# Redesigning a Minibinder Against Fumarate Hydratase, Round by Round

The target is an archaeal fumarate hydratase; the sequence shown may be a single domain of it.

Target sequence: MAVRLRTPLGEEDILTLRAGDVVHLSGTVYTARDSAHRKILELAGKGELPLDLEGAVIYHCGPVVRKGCGGYEVVSAGPTTSARMNRYLEGILPLGVRGIIGKGGMNPAPFKGRAVYFAFTGGAGSLAAKSIKKVREVLWLDELGTPEAVWVLEVEDFPLLVAIDANGSSLYGR

Starting design, a minibinder: GEEEEEEEERNREYRELMRELVREVERLSEEMGAEEAFEEFKRRLEEAELIEDVRKALLLGMVKDMVLEERIERAQ

Folding the sequences together gives this model.
Amino acid sequence: MAVRLRTPLGEEDILTLRAGDVVHLSGTVYTARDSAHRKILELAGKGELPLDLEGAVIYHCGPVVRKGCGGYEVVSAGPTTSARMNRYLEGILPLGVRGIIGKGGMNPAPFKGRAVYFAFTGGAGSLAAKSIKKVREVLWLDELGTPEAVWVLEVEDFPLLVAIDANGSSLYGR
Amino acid sequence: GEEEEEEEERNREYRELMRELVREVERLSEEMGAEEAFEEFKRRLEEAELIEDVRKALLLGMVKDMVLEERIERAQ
Repeated sequence: MAVRLRTPLGEEDILTLRAGDVVHLSGTVYTARDSAHRKILELAGKGELPLDLEGAVIYHCGPVVRKGCGGYEVVSAGPTTSARMNRYLEGILPLGVRGIIGKGGMNPAPFKGRAVYFAFTGGAGSLAAKSIKKVREVLWLDELGTPEAVWVLEVEDFPLLVAIDANGSSLYGR
Repeated sequence: GEEEEEEEERNREYRELMRELVREVERLSEEMGAEEAFEEFKRRLEEAELIEDVRKALLLGMVKDMVLEERIERAQ
């Protein structure tokens, strides 16, 4: 039976997950790639971050987005390679982030006791788009451009594999 | 109850099997090449009847990204 999770994630949520578990995630998810991470960390350091990231889930993703009559629609949302964001982990996790979605894995040590890494695959961008029900807002779109902006997404039953858990286990063998 | 205890035991078995399969594919990738190791992983995963279809699909994607992405980047 798959675990059902809802954001914001609490400490109890992430401590009970084990590498190999499949979850169905619902709630708010924030996309971020390299530039978004730098922007988040810059503003957090000044006390000016307009986001509350306690219990948040960040999705390493530059989505393909279409502007429609009622706002934005996500056409495709496959993950980007998480290793590029390893350098931001020490700054991001203390902001209260409890989950990270991506592909290829990350350094597992920073996750211990703090957060989980959820694997999703690059070939499943259309499947991810089906789980995305709404674009709530977008931050820094003009400044960072579509793939680097922070897209604030509402997801429902987003299927994810726990690949690095908060107990020190990783499916990546590292 | 008994149903919850049995499901917990199956989950532990699934997790251990998944870890073993991923470790093996990493070792095989170094010996025979990423593409052949991935195909062997797919064969073994299909034979693992204890793993649910959703878990198989997600694990296939994770392993594909893990073993094949580095070679694509190096080819560029």

No binder described here has been made or tested: the structures are computed, and every effect on binding is a prediction.

Round 1. The incumbent, meaning the best design so far, is the starting design. The changes are Arg15Gln/Val22Ala/Glu52Asp. On helix 1 of the binder, Arg15 lies against the target's Arg18 and Gly20 and forms a salt bridge with its Asp21. Val22, on the same helix, grazes the target's Leu171, and Glu52, in a loop, grazes its Met1. Relative to the incumbent, the triple change is predicted to make a poorer binder of the target, so the incumbent stays. The model finds no reliable placement for the variant, so there are no new contacts to read. Glutamine has no charge to offer Asp21, which may contribute, but the three changes are not separated.

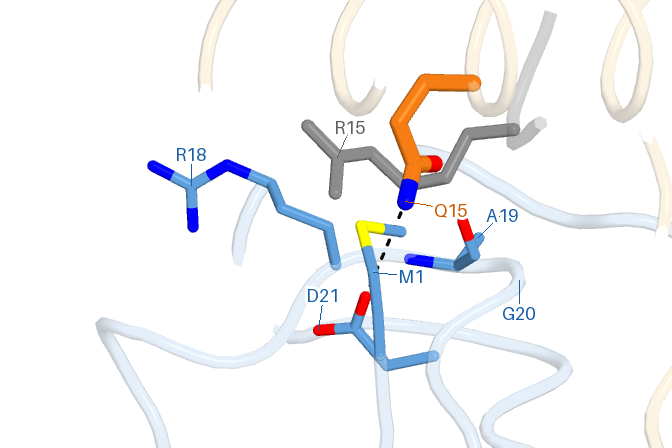
Arg15Gln on the binder, with the old side chain in gray, the new one in orange, and the target's Met1, Arg18, Ala19, Gly20 and Asp21 in blue. In every panel, a dashed line is a polar contact in that particular model; only those that persist from model to model count as bonds in the text.

Round 2. The changes are Gly61Tyr/Met62Asp/Met66Leu, all on helix 3. The backbone of Gly61 hydrogen-bonds to the target's Thr121. Met62 sits among the target's Ala119, Leu161, Leu171 and Tyr172, and Met66 also rests on Tyr172. If this set goes ahead, the incumbent is predicted to remain the better binder of the target, by a wide margin. It is kept, and the variant's pose cannot be trusted. A likely factor is the charge that aspartate brings to a largely nonpolar patch, though the bulk added at position 61 could matter too.

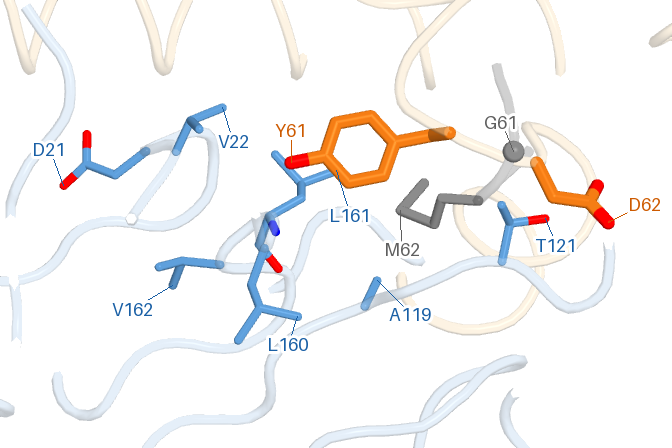
Met62Asp and Gly61Tyr, laid onto the earlier design's pose, near the target's Ala119, Thr121, Leu160 and Leu161.

Round 3. Arg15Asp is tried alone. The incumbent's Arg15 still covers the target's Arg18 and Gly20 and pairs with Asp21. When Arg15Asp is introduced into the incumbent, binding to the target is predicted to be weakened, and the incumbent stands. No dependable pose emerges, but the probable reason is simple: aspartate puts a negative charge where the target already has one.

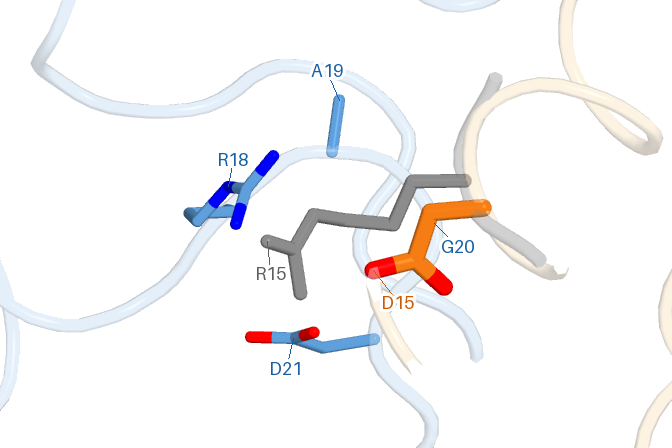
Arg15Asp on the binder's first helix, with the target's Arg18, Ala19, Gly20 and Asp21.

Round 4. The changes are Arg19Lys/Val22Tyr/Leu59Met. Arg19 and Val22, on helix 1, make only light contact with the target: Arg19 with Ala19 and Leu171, Val22 with Leu171. Leu59, on helix 3, is similarly marginal against Leu161 and Leu171. Predicted binding after the three changes is much weaker, and the incumbent is retained. With no trustworthy pose and only slight contacts to begin with, the known contacts do not explain so large a drop.

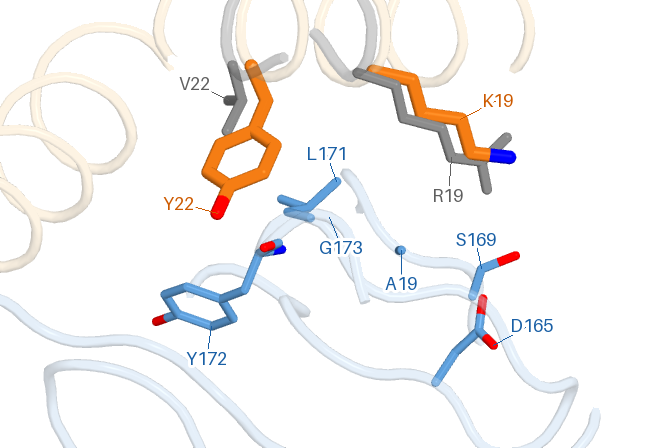
Val22Tyr and Arg19Lys beside the target's Ala19, Ser169, Leu171 and Tyr172.

Round 5. The binder is changed by Leu59Phe/Gly61His/Met62Ile, three neighbors on helix 3. Leu59 grazes the target's Leu161 and Leu171, Gly61 offers its backbone hydrogen bond to Thr121, and Met62 fills the space by Ala119, Leu161, Leu171 and Tyr172. What follows for binding is, by prediction, a large impairment; the incumbent remains. The pose is again unreliable. Isoleucine is nonpolar like methionine, so loss of greasy character at position 62 is not the answer. Added size at 59 or 61 is a possible cause, but an untested one.

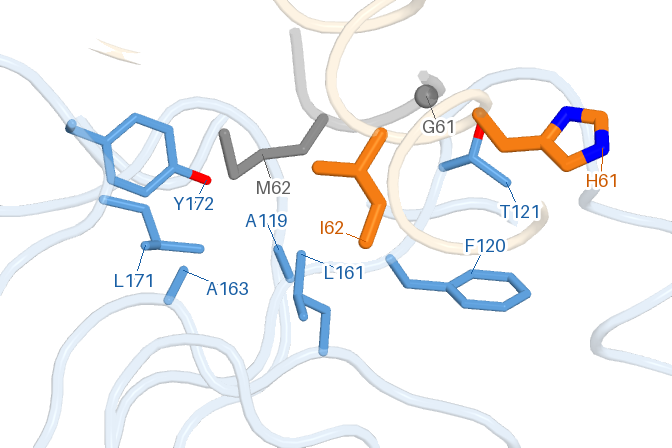
Met62Ile and Gly61His, with the target's Ala119, Thr121, Leu161, Leu171 and Tyr172.

Round 6. The changes are Met18Asn/Arg19Ala/Asp65Leu. Met18, on helix 1, covers the target's Gly20, and Arg19 lightly touches Ala19 and Leu171. Asp65, on helix 3, sits by Lys103 and Thr121 and hydrogen-bonds to Thr121 and to the backbone of Gly122. Benchmarked against the incumbent, this variant ranks far lower for predicted binding, and the incumbent holds. No firm pose is available. Leucine can neither hydrogen-bond through its side chain nor answer the charge of Lys103, which plausibly hurts, although the other two changes may share the blame.

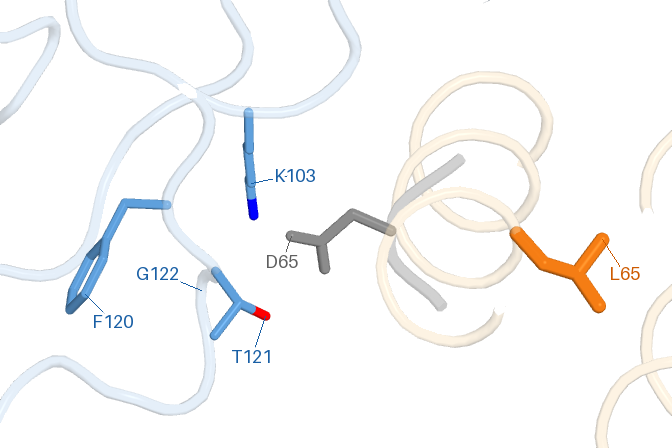
Asp65Leu, laid onto the earlier design's pose, facing the target's Lys103, Phe120, Thr121 and Gly122.

Round 7. Arg55His is a single change on helix 3, where Arg55 rests on the target's Val22. Relative to the incumbent, Arg55His is predicted to make the binder a much better binder of the target, and it becomes the new incumbent. His55 keeps the contact with Val22 and adds a hydrogen bond to the target's His24. That new polar partner may help, but other contacts shift as well: the binder's Tyr14 and Met18 now reach Val22, while Leu58 loses its hold on Val22 and Leu161. One bond is thin explanation for so large a gain.

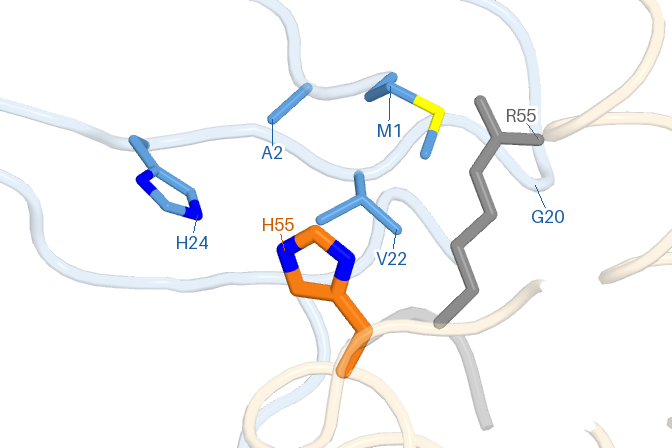
Arg55His, shown with the target's Met1, Ala2, Gly20, Val22 and His24.

Round 8. The changes are Tyr14Arg/Met62Tyr/Met66Leu. Tyr14, on helix 1, touches the target's Met1 and Val22. On helix 3, Met62 lies on Leu161, Leu171 and Tyr172, and Met66 on Tyr172. If the set goes ahead, the incumbent is expected to be outperformed as a binder of the target; all three changes are carried forward. Tyr62 now meets Ala119, Leu161, Ala163 and Leu171, and Leu66 gains Gly104 while keeping Tyr172. Arg14 has only a faint contact with Met1. The large aromatic ring at position 62 suits this nonpolar patch and may drive the gain, but no variant isolates it.

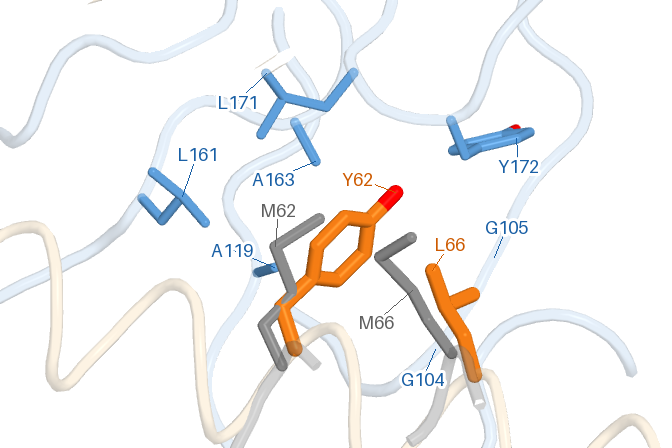
Met62Tyr and Met66Leu among the target's Gly104, Ala119, Leu161, Ala163, Leu171 and Tyr172.

Round 9. The changes are Arg10Lys/Tyr62Gln/Asp65Asn. Arg10, on helix 1, has no steady contact with the target. Tyr62 covers Ala119, Leu161, Ala163 and Leu171, while Asp65 sits by Lys103 and hydrogen-bonds to the backbone of Gly122. When the three are introduced into the incumbent, binding to the target is predicted to be greatly weakened, so they are dropped. The binder shifts on the target. Gln62 meets Phe120, Thr121 and Leu161 instead, and Asn65 hardly reaches Lys103 and Gly104. Losing both an aromatic ring and a negative charge is a reasonable suspect, with the two effects unseparated.

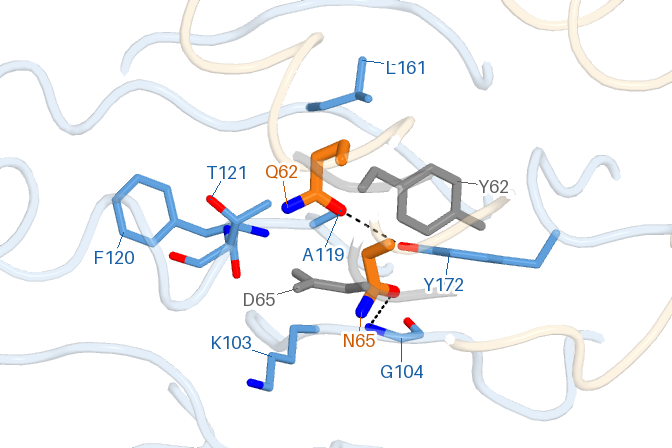
Tyr62Gln and Asp65Asn near the target's Lys103, Gly104, Ala119, Thr121 and Leu161.

Round 10. The changes are Val25Phe/Ser29Met/Glu30Asp, on helix 1, and none of the three old residues holds a steady contact with the target. Binding after these changes is predicted to be stronger, and the variant becomes the incumbent. Phe25 and Met29 both settle on the target's Tyr172, which Tyr62 now touches too; Asp30 still contacts nothing. Larger nonpolar side chains beside an aromatic residue probably help, though the credit cannot be divided between them.

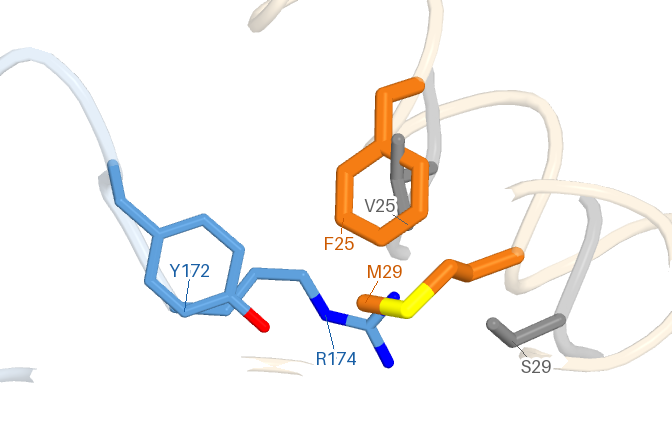
Ser29Met and Val25Phe, with the target's Tyr172 and Arg174.

Round 11. The binder is changed by Leu17Arg/Arg19Lys/Met32Arg, again on helix 1. Arg19 lies on the target's Ala19 and Leu171 and hydrogen-bonds to the backbone of Ala19; Leu17 and Met32 have no steady contact. What follows for binding is, by prediction, no net effect, and the incumbent stays. Lys19 keeps Ala19 and hydrogen-bonds to Ser169, while Arg17 and Arg32 remain without contacts. Phe25 loses Tyr172, yet Asp65 regains the backbone of Gly122. Lysine preserves the positive charge, which may be why the swap is tolerated.

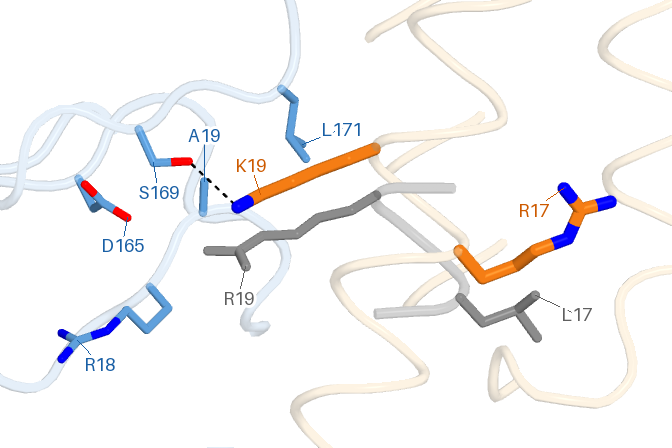
Arg19Lys and Leu17Arg near the target's Arg18, Ala19, Ser169 and Leu171.

Round 12. The changes are Met29Ile/Leu58Glu/Leu66Val. Met29, on helix 1, rests on the target's Tyr172. On helix 3, Leu58 is buried against Val22, Phe120, Pro159 and Leu160, and Leu66 touches Gly104 and Tyr172. Benchmarked against the incumbent, the variant ranks far lower for predicted binding, and the incumbent is kept. Its pose is not reliable. The charge of glutamate is a poor match for the nonpolar surroundings of Leu58 and is a likely contributor.

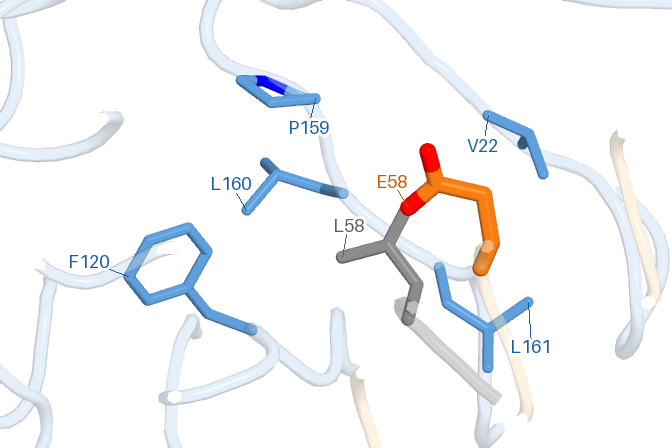
Leu58Glu against the target's Val22, Phe120, Pro159, Leu160 and Leu161.

Round 13. The changes are Met29Ala/Asp30Glu/Leu58Gln. Met29 covers the target's Tyr172, Asp30 has no steady contact, and Leu58 holds Val22, Phe120, Pro159 and Leu160. Relative to the incumbent, this set is predicted to make a poorer binder of the target, and it is not adopted. Ala29 reaches nothing, Glu30 only brushes Arg174, and Gln58 keeps Val22 alone. The likely cost is lost nonpolar contact at 29, 58 or both.

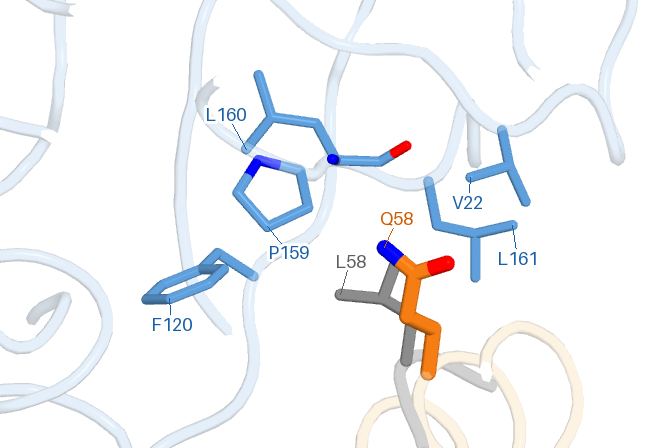
Leu58Gln, with the target's Val22, Phe120, Pro159, Leu160 and Leu161.

Round 14. The changes are Arg19Lys/Glu24Asp/Leu50Ile. Arg19 is placed as in Round 11, on Ala19 and Leu171 with a hydrogen bond to the backbone of Ala19. Glu24, on helix 1, and Leu50, in a loop, have no steady contact with the target. If the set goes ahead, the incumbent is expected to be matched as a binder of the target; it stays in place. Lys19 keeps both packing partners but not the hydrogen bond, and the other two positions still touch nothing. All three swaps are conservative, which fits the small effect.

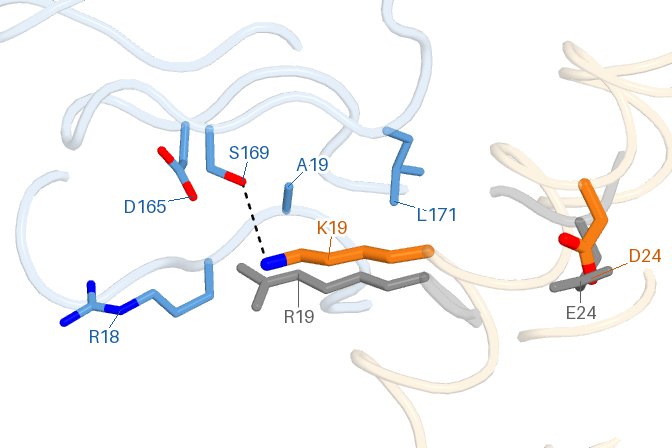
Arg19Lys and Glu24Asp beside the target's Arg18, Ala19, Ser169 and Leu171.

Round 15. Asp65Thr is tried alone. Asp65 sits by the target's Lys103 and hydrogen-bonds to Thr121. When Asp65Thr is introduced into the incumbent, binding to the target is predicted to be weakened, and the incumbent remains. Thr65 touches Lys103 and Gly104 but loses the hydrogen bond. It also lacks the negative charge that suits Lys103, a probable reason for the decline.

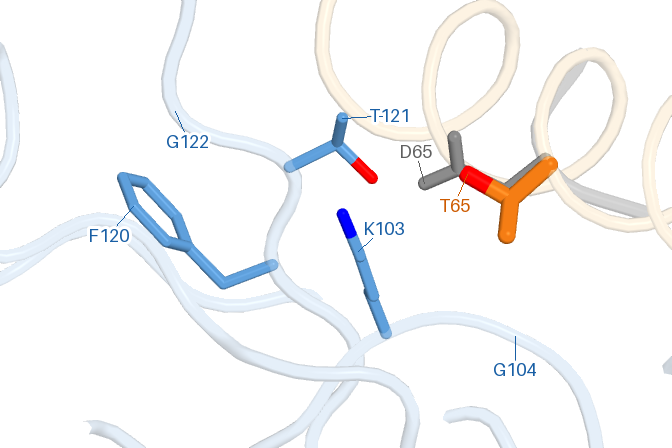
Asp65Thr facing the target's Lys103, Gly104, Thr121 and Gly122.

Round 16. The changes are Arg15Gln/Asp30Leu/Glu52Trp. Arg15 covers the target's Arg18, Ala19 and Gly20 and forms the salt bridge with Asp21; Asp30 has no steady contact, and Glu52 just reaches Met1. Binding after these changes is predicted to be much weaker, so the incumbent stays. Gln15 hydrogen-bonds to the backbone of Val22, and Trp52 does settle on Met1, but Leu30 gains nothing. The missing salt bridge probably outweighs these contacts, with the other changes' share unknown.

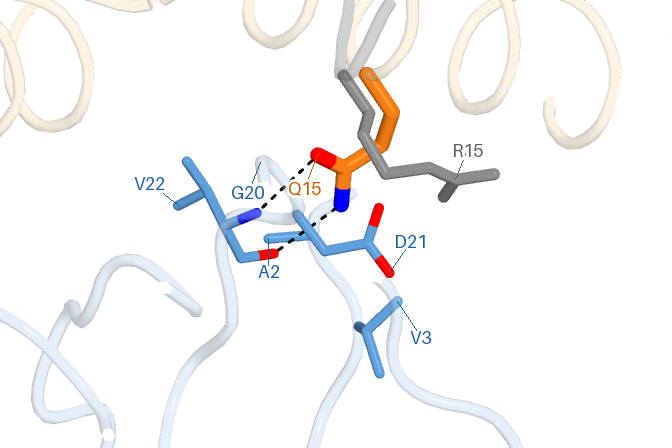
Arg15Gln near the target's Val3, Gly20, Asp21 and Val22, with the old binder laid onto the new pose.

Round 17. The binder is changed by Glu4Gly/Asn11Asp/Glu52Pro. Asn11, on helix 1, hydrogen-bonds to the backbone of the target's Met1; Glu4 has no steady contact, and Glu52 only skims Met1. What follows for binding is, by prediction, no net effect, and the incumbent is kept. Asp11 retains only a faint touch on Met1, Gly4 and Pro52 have no steady contact, and the binder's Glu7 stops packing there as well. Contacts at Met1 thus seem to add little, or their loss is offset elsewhere.

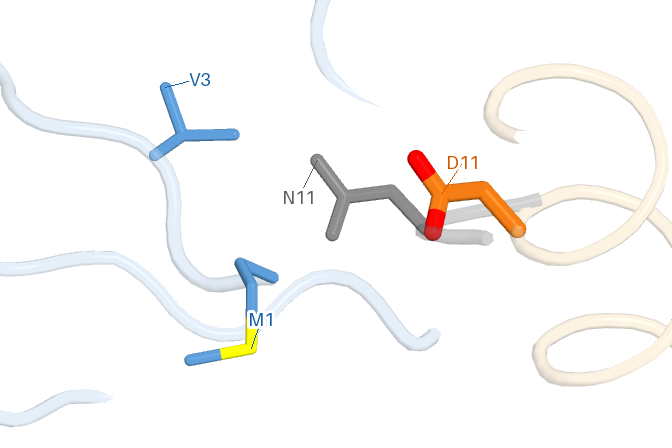
Asn11Asp, with the target's Met1 and Val3.

The overall best is the design from Round 10. It carries Tyr14Arg/Val25Phe/Ser29Met/Glu30Asp/Arg55His/Met62Tyr/Met66Leu and is predicted to bind far better than the starting design.

Final design: GEEEEEEEERNRERRELMRELVREFERLMDEMGAEEAFEEFKRRLEEAELIEDVHKALLLGYVKDLVLEERIERAQ

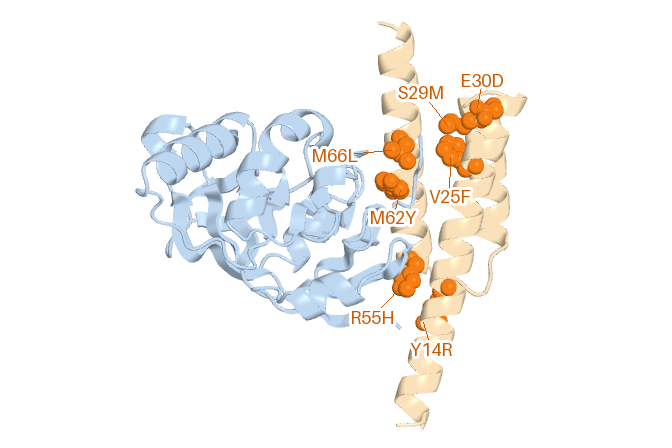
The whole final complex, with the target in pale blue, the binder in pale orange, and the side chains that differ from the start as orange spheres.

What this target wants from a binder, as far as the predictions go, is a nonpolar core framed by well-placed charges. On the binder's helix 3, they favor leucine at 58, against the target's Val22, Phe120, Pro159 and Leu160, and a large aromatic at 62, over Ala119, Leu161, Ala163, Leu171 and Tyr172. Glutamate or glutamine at 58, and aspartate or glutamine at 62, appear only in losing sets. On helix 1, Phe25 and Met29 extend the nonpolar surface over Tyr172, though Phe25's contact disappears in two variants that are predicted to bind equally well.

The charges have clearer support. Arg15 faces the target's Asp21, and replacing it with aspartate alone is predicted to hurt. Asp65 sits by Lys103, and threonine alone is predicted to hurt there; leucine and asparagine fare badly too, but in company. Histidine at 55 is the best-supported single gain, although its hydrogen bond to His24 is absent from the final interface, leaving the contact with Val22. Position 19 accepts lysine for arginine in the later design.

The predictions advise against removing the charge at 15 or 65 and against putting polar or charged groups into the nonpolar core. Bulk at Gly61 calls for caution, since both attempts fail alongside other changes. Contacts with Met1 look least worth pursuing.